Client: My target is a bacterial EndoU nuclease domain-containing protein from Kitasatospora setae, possibly just one domain of it: MLAGNTPVLVHNTGFCLQAANSAVLKAVENPSAFFIKNKHLSFSRGTWAKFDSADIAEVQGWVAQALKSDKAVFMQNGLRDTFKVEVDTGRVIGTQGQTGIRIIVSNDGRVINALPVNP

My starting design is a 77-residue minibinder: SSIFEAFDDELENANAGQLLPLINRVRRSVRESGVPNKETYLEQIDYIEFLYFNGEVEEARELLEQVLDMAMAEEQQ

Predicted complex (target, then binder):
């Protein structure tokens, strides 16, 4: 499913595609552990990106589906021992019309951030 | 809410000149915390400061937010 692997720029980030796939497989075993900040839920009053849902469990489910998607694009993240996954879900999931989700995952299999993006 | 959440809120509003003092305050709070992965976060914060002084201010901001995210997530464990 990762045909045409995403190019990797190594700068002491620890990114390895095989390790990233293993981390995602571990993470999706427990979506309720995904860290979703309240600021990214629909009731938040700020100008930042928000999911079009006020239900953390629903958003955790969207993130889990995204991580399992064959549309997932794995990328280097600038922070050591993490990587990014970006997924165009094909539907509007953000309050400002965003269809994509950006997910920051640690090499040990923790989802530490997720937010809507325009792919 | 935790001290790391308060820093995250402050980070949203910080301009470039305010970012360095914030980096330093986050470093101190991580050093004083009991989070299991603090040494990793401290190394990451040192890299963030390096980026800041090399003119990569917006990258430094993004990465600092991610350190805060990891620390907050770890506190919930």
């Amino acid at each position: 499913m990762l045909a045409g692997n995403t190019p990797v720029l190594v700068h002491n980030t620890g990114f390895c595609l095989q390790a990233a796939n293993s981390a995602v497989l571990k993470a999706v075993e427990n979506p309720s552990a995904f860290f979703i900040k309240n600021k990214h839920l629909s009731f938040s009053r700020g100008t930042w990106a928000k999911f079009d849902s006020a239900d953390i469990a629903e958003v955790q489910g969207w993130v889990a589906q995204a991580l399992k998607s064959d549309k997932a694009v794995f990328m280097q993240n600038g922070l050591r021992d993490t990587f990014k996954v970006e997924v165009d879900t094909g539907r509007v999931i953000g309050t400002q019309g965003q269809t994509g989700i950006r997910i920051i995952v640690s090499n040990d299999g923790r989802v530490i951030n997720a937010l809507p993006v325009n792919p | 809410s935790s001290i790391f959440e308060a820093f995250d809120d402050e980070l949203e509003n910080a301009n470039a000149g305010q970012l360095l003092p914030l980096i330093n305050r986050v470093r101190r709070s991580v050093r004083e915390s009991g989070v299991p992965n603090k040494e990793t976060y401290l190394e990451q914060i040192d890299y963030i400061e390096f980026l800041y002084f090399n003119g990569e201010v917006e990258e430094a901001r993004e990465l600092l937010e991610q350190v805060l995210d990891m620390a907050m997530a770890e506190e919930q464990q």

How does it sit on the target?

Consultant: The prediction finds no reliable placement for it. All the structures and binding effects here, however believable, are computed rather than measured.

Client: Does mutating L to F at position 63 and D to N at position 69 affect binding?

Consultant: It seems to: predicted binding improves greatly, and this becomes the working design. The binder now docks, with both residues on its fourth helix. F63 rests against the target's loop residues N77, G78 and L79. N69 lies against target F35, K37 and I112, hydrogen bonding to K37 and the I112 backbone. A neutral amide may suit that partly greasy site, but the mutations share the credit.

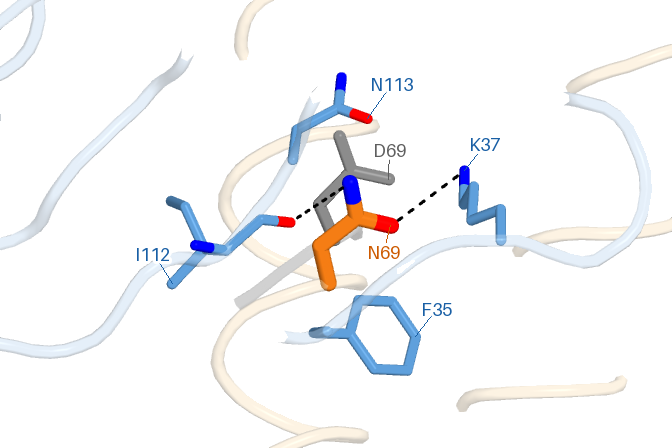
D to N at binder position 69 near target F35, K37 and I112, with the old side chain gray, the new one orange and target residues blue. Each close-up shows one of several predicted models, with close polar atoms joined by dashes; the description keeps to bonds found in a majority of the models.

Client: Is E to R at position 12, E to D at 65 and N to F at 69 an improvement on the working design?

Consultant: No, a large predicted step backward, with no dependable docking. Binder E12 grazes target K39, while E65 forms salt bridges with K37 and K39. Reversing one charge, shortening the other acid and removing N69's amide could each hurt.

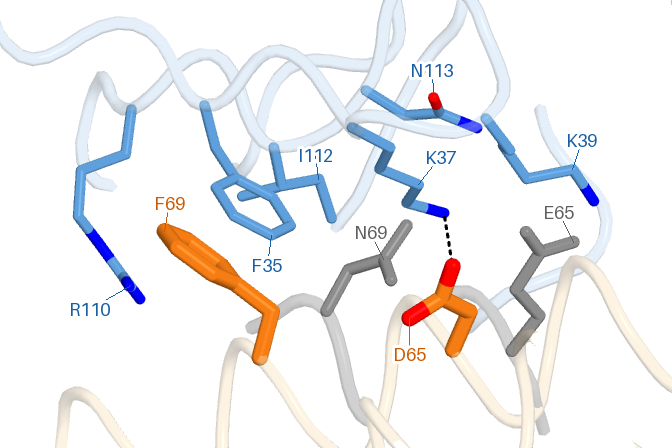
N to F at binder position 69 and E to D at 65, with target F35, K37, K39 and I112.

Client: Is the variant with D to E at position 8, N to Q at 37 and Q to Y at 66 worth pursuing?

Consultant: No, it is predicted to bind far worse and finds no settled position. In the working design, D8 pairs with target K37, the binder's loop residue N37 brushes target D108 and R110, and Q66 hydrogen bonds to target N77 beside I104. Tyrosine may be too bulky there, though the blame can't be divided.

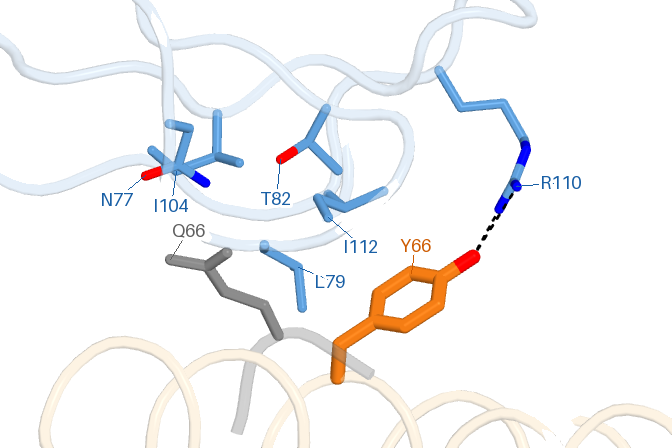
Q to Y at binder position 66, with target N77, I104 and I112.

Client: Would Y to W at position 41 make predicted binding weaker or stronger?

Consultant: Much weaker, most likely, with no credible placement in the model. Y41, on the binder's third helix, only skims target R110, so its contacts don't explain such a loss. The larger ring may not fit.

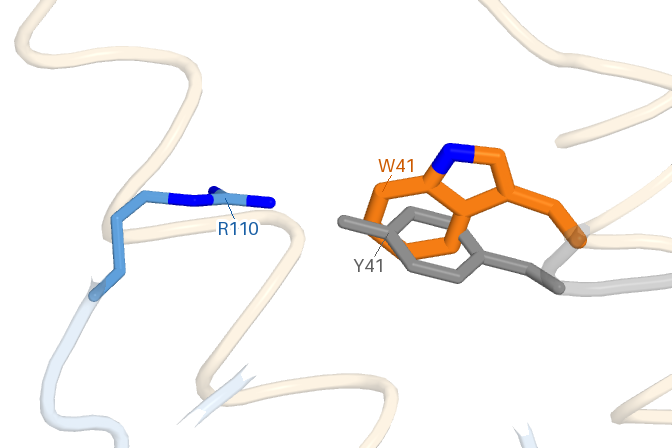
Y to W at binder position 41, with target R110.

Client: Do Y to E at position 41, E to D at 43 and Q to S at 44 leave expected binding better or worse?

Consultant: Worse, by prediction. Binder E41 makes no lasting contact, while D43 keeps the salt bridge to target R80. Q44 lies against target L79 and hydrogen bonds to the R80 backbone; serine bonds to target H11 instead. Giving up glutamine's hold on that loop may contribute.

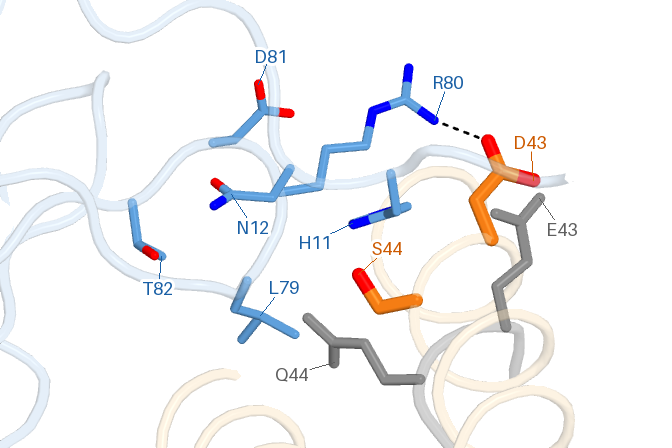
Q to S at binder position 44 and E to D at 43, with target H11, L79 and R80.

Client: What about Y to W at position 41, Q to S at 44 and N to Y at 69? Does binding change?

Consultant: It seems to: modelled binding weakens sharply, and the docking becomes uncertain. W41 does that alone, so this says little about replacing the amides at binder positions 44 and 69.

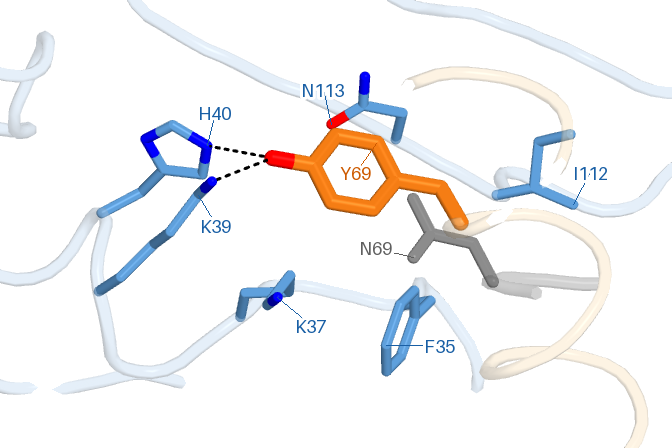
N to Y at binder position 69, with target F35, K37 and I112.

Client: Does Y to S at position 47, N to R at 69 and E to K at 74 improve on the working design?

Consultant: No, it is a predicted step backward. Binder S47 loses tyrosine's faint touch on target G78. R69 keeps asparagine's neighbors but not its hydrogen bonds, and puts a positive charge beside target K37, which is probably unfavorable. K74 pairs with target D81, but the binder shifts, and its E43 and Q44 lose their bonds to target R80.

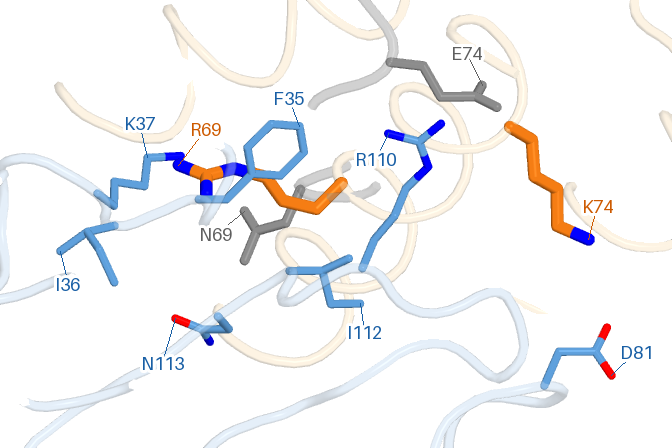
N to R at binder position 69 and E to K at 74, with target K37, D81 and R110.

Client: Is T to Q at position 40, Q to H at 66 and N to S at 69 worth pursuing?

Consultant: No, expected binding is far worse, with no clear docking. Binder T40 normally rests on target D81, while Q66 and N69 hydrogen bond to target N77, K37 and I112 between them. Histidine and serine may not reproduce those bonds, but no mutation is isolated.

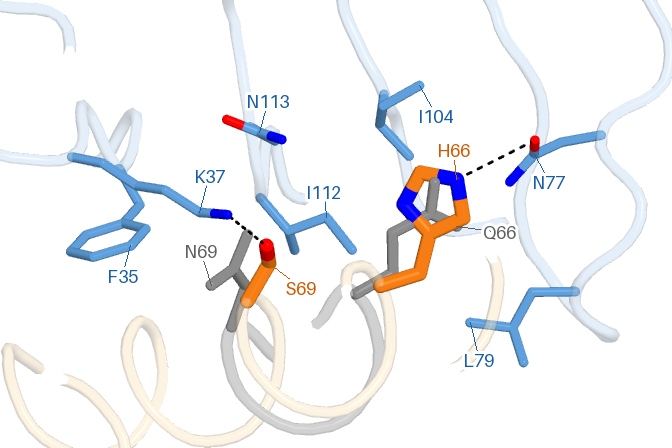
N to S at binder position 69 and Q to H at 66, with target K37, N77 and I112.

Client: Would E to D at position 74 make modelled binding weaker or stronger?

Consultant: Stronger, the prediction suggests, and it joins the working design. Binder E74 hardly reaches target R110, whereas D74 forms a salt bridge with it. The shorter side chain apparently places the same charge more usefully.

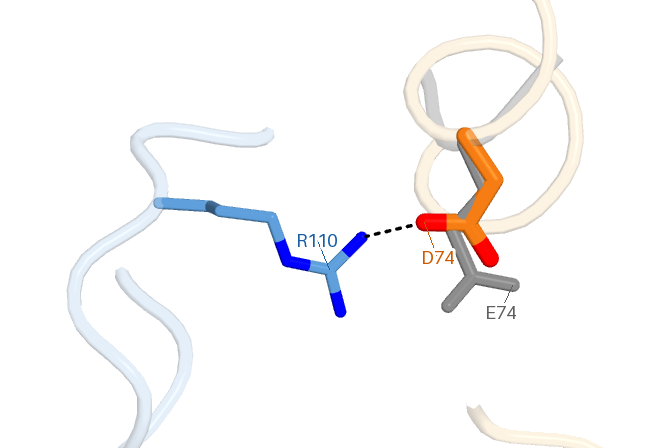
E to D at binder position 74, with target R110.

Client: Is computed binding better or worse with V to Y at position 67, N to Y at 69 and M to L at 70?

Consultant: Far worse in the prediction, which can no longer place the binder. Its V67 grazes target L79, and M70 lies against target T82 and I112. Added rings and a branched side chain may crowd this face, besides costing N69's hydrogen bonds.

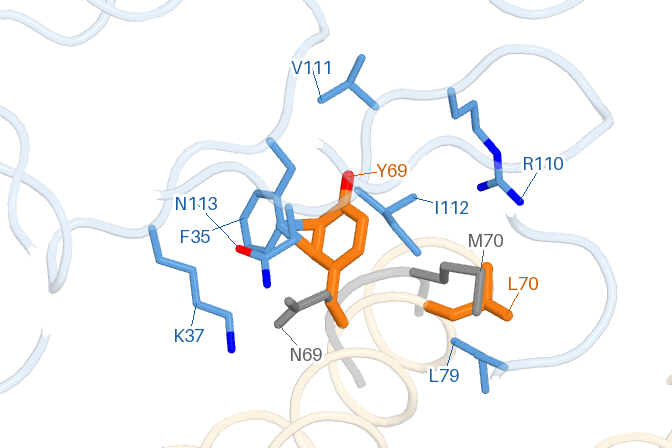
N to Y at binder position 69 and M to L at 70, with target F35, K37, R110 and I112.

Client: Does A to W at position 73 affect binding?

Consultant: It seems to: predicted binding improves, so W73 is carried forward. Alanine touches target F35; tryptophan instead spreads against target A33 and R110 and hydrogen bonds to the A33 backbone. There seems to be room here for a larger side chain.

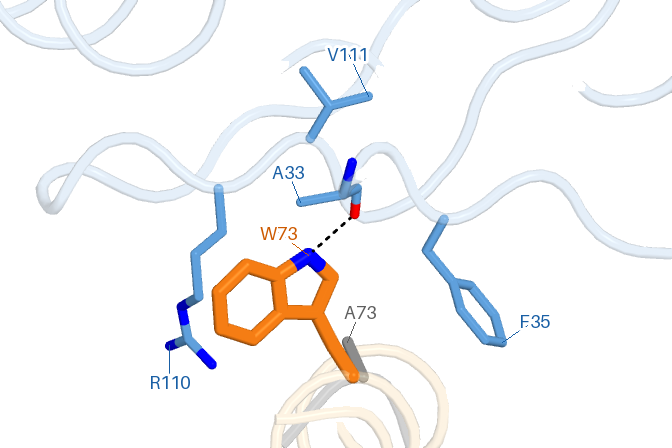
A to W at binder position 73, with target A33, F35 and R110.

Client: Is M to V at position 70 an improvement?

Consultant: No, a big predicted step backward, without a trustworthy placement. Binder M70 now nestles against target R110 and I112. Valine is also hydrophobic, but it is short, branched and less suited to a helix.

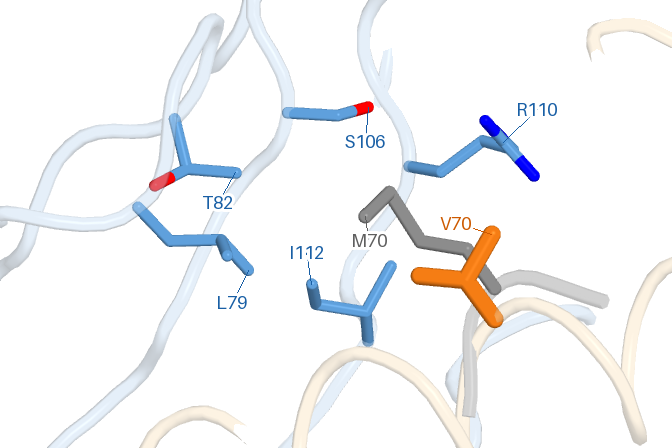
M to V at binder position 70, with target R110 and I112.

Client: Is M to E at position 70 worth pursuing?

Consultant: No, it is predicted to bind far worse, again with no firm docking. Target R110 might seem to invite an acid, but I112 is greasy. Taken with valine, this suggests the site needs both methionine's reach and its nonpolar character.

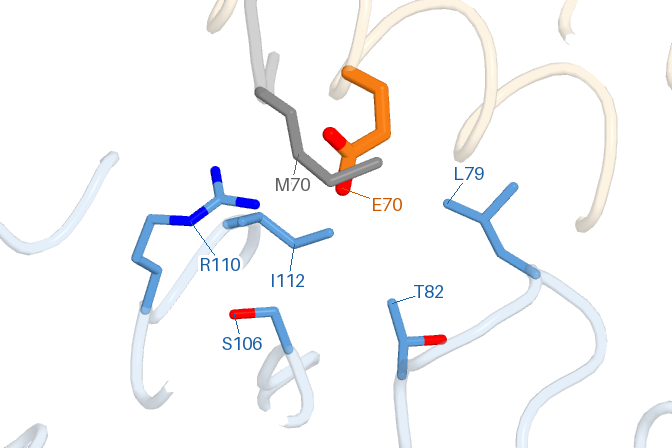
M to E at binder position 70, with target R110 and I112.

Client: Would D to R at position 8 make expected binding weaker or stronger?

Consultant: Much weaker, going by the prediction. On the binder's first helix, R8 trades the salt bridge with target K37 for contact with F35. Binder E12 and E65 also lose their bridges to target K39, and N69 its hydrogen bond to K37. The charge reversal appears to unsettle the whole network around those lysines.

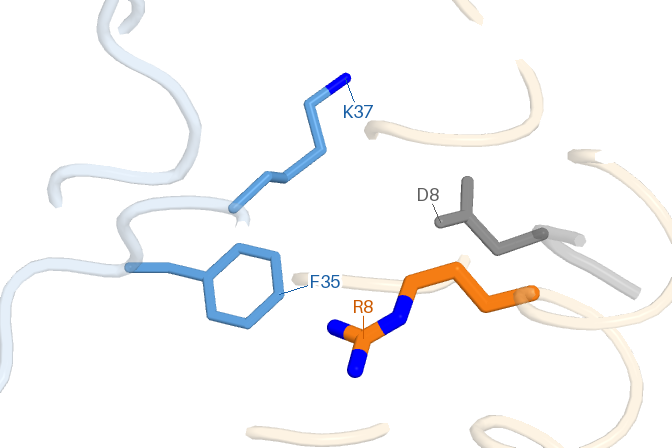
D to R at binder position 8, with target F35 and K37.

Client: Do Q to D at position 44, F to L at 63 and W to E at 73 leave predicted binding better or worse?

Consultant: Far worse, as computed. Binder D44 loses the bond to target R80's backbone, and L63 no longer reaches target N77. E73 gains a salt bridge with target R110 but gives up A33, while binder Y41 and M70 lose their contacts with R110. The new bridge apparently can't offset those losses.

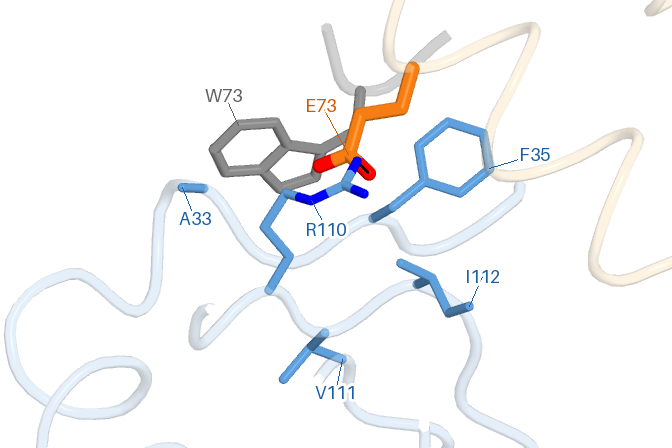
W to E at binder position 73, with target A33, F35 and R110.

Client: Does Q to N at position 44 affect binding?

Consultant: It seems to: predicted binding weakens greatly. Binder N44 keeps the target L79 contact and R80 backbone bond, and adds a hydrogen bond to target H11. Farther away, binder E12 loses its bridge to target K39. The local contacts don't explain the drop.

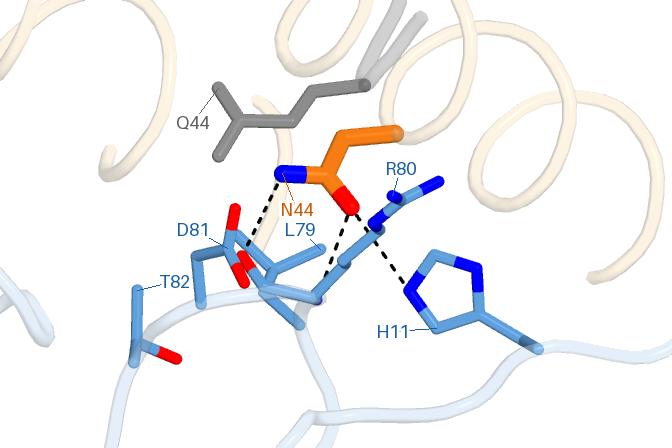
Q to N at binder position 44, with target H11, L79 and R80.

Client: Is Y to H at position 47, W to I at 73 and Q to R at 76 an improvement?

Consultant: Yes, a predicted improvement, and all three enter the working design. Binder H47 only brushes target G78, and R76 lies against target F35 as glutamine does. I73 exchanges tryptophan's contacts for target F35 and I112. That hydrophobic match is a plausible reason, though it isn't tested alone.

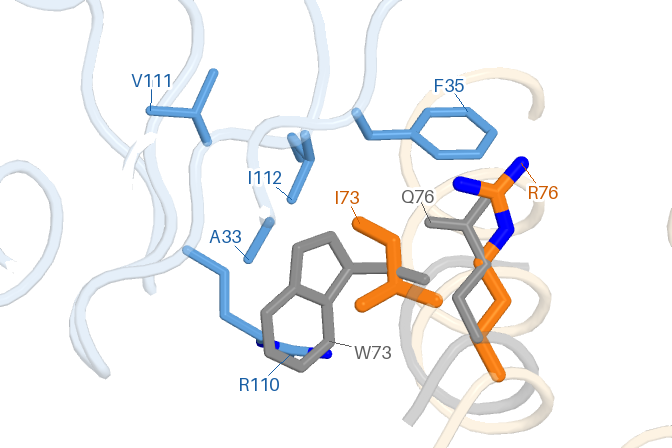
W to I at binder position 73 and Q to R at 76, with target A33, F35 and I112.

Client: Is N to Q at position 69 worth pursuing?

Consultant: No, modelled binding is far worse. Binder Q69 still touches target F35 and K37, but moves from I112 to N113 and loses asparagine's hydrogen bonds. One extra methylene seems to put the amide out of register.

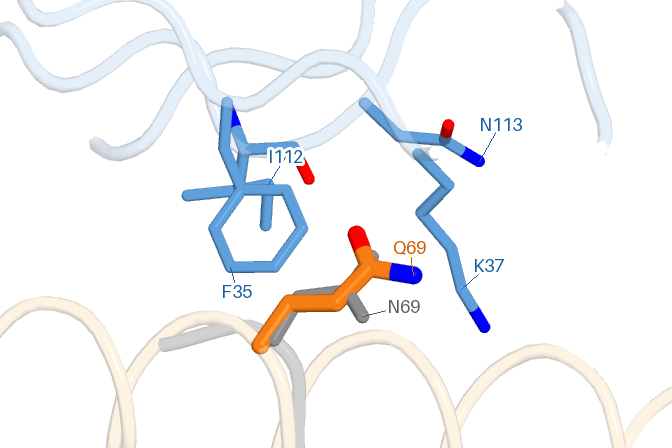
N to Q at binder position 69, with target F35, K37, I112 and N113.

Client: Would Q to D at position 44, I to V at 48 and E to Y at 62 make predicted binding weaker or stronger?

Consultant: Much weaker, most likely, as modelled. Binder D44 loses the backbone bond to target R80 and sits near target D81, which probably repels it. V48 loses a light touch on target L79. Y62 gains a hydrogen bond to target N77, but binder E43's bridge to R80 disappears.

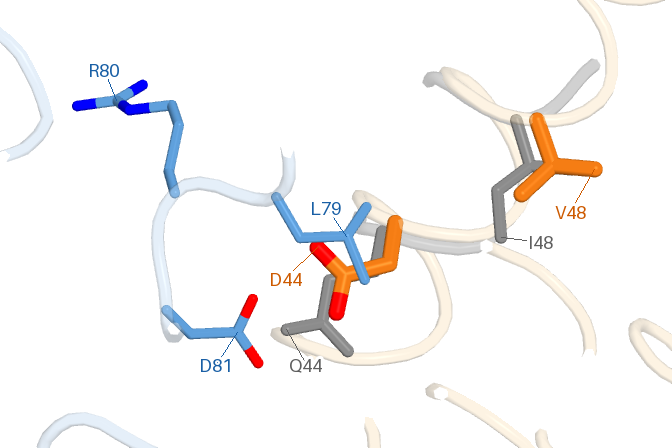
Q to D at binder position 44 and I to V at 48, with target L79, R80 and D81.

Client: Which design is best overall?

Consultant: The working design, carrying H47, F63, N69, I73, D74 and R76. It has a confidently modelled interface and is predicted to bind far better than the start: SSIFEAFDDELENANAGQLLPLINRVRRSVRESGVPNKETYLEQIDHIEFLYFNGEVEEAREFLEQVLNMAMIDERQ

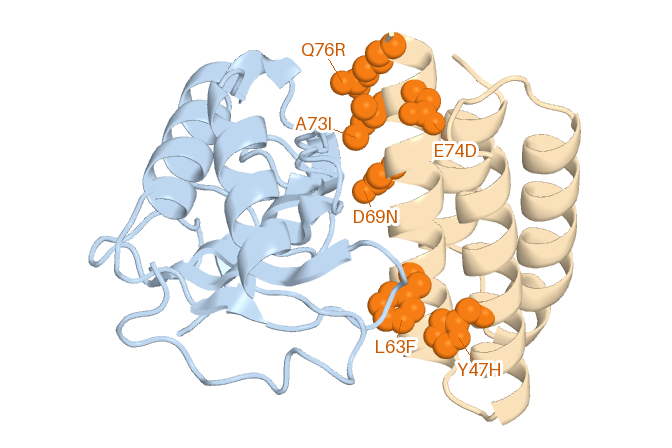
The whole final complex, target pale blue and binder pale orange, with side chains that differ from the start as orange spheres.

Client: So what does this target want from a binder?

Consultant: The predictions favor a helix with a nonpolar center and precisely placed polar groups. The binder's M70, M72 and I73 cover the patch formed by target F35, I112 and R110, with R76 also against F35, while F63 rests on the target's N77 to L79 loop. Binder position 69 favors asparagine, bonding to target K37 and the I112 backbone. Glutamines at binder positions 44 and 66 bond to the target's R80 backbone and N77.

Around these, acids meet the target's positive charges: binder D8, E12 and E65 at K37 and K39, E43 at R80, and D74 at R110, which binder Y41 also contacts. The predictions disfavor positive charge near those lysines, tryptophan at 41, valine or glutamate at 70, and even small length changes at 44 and 69.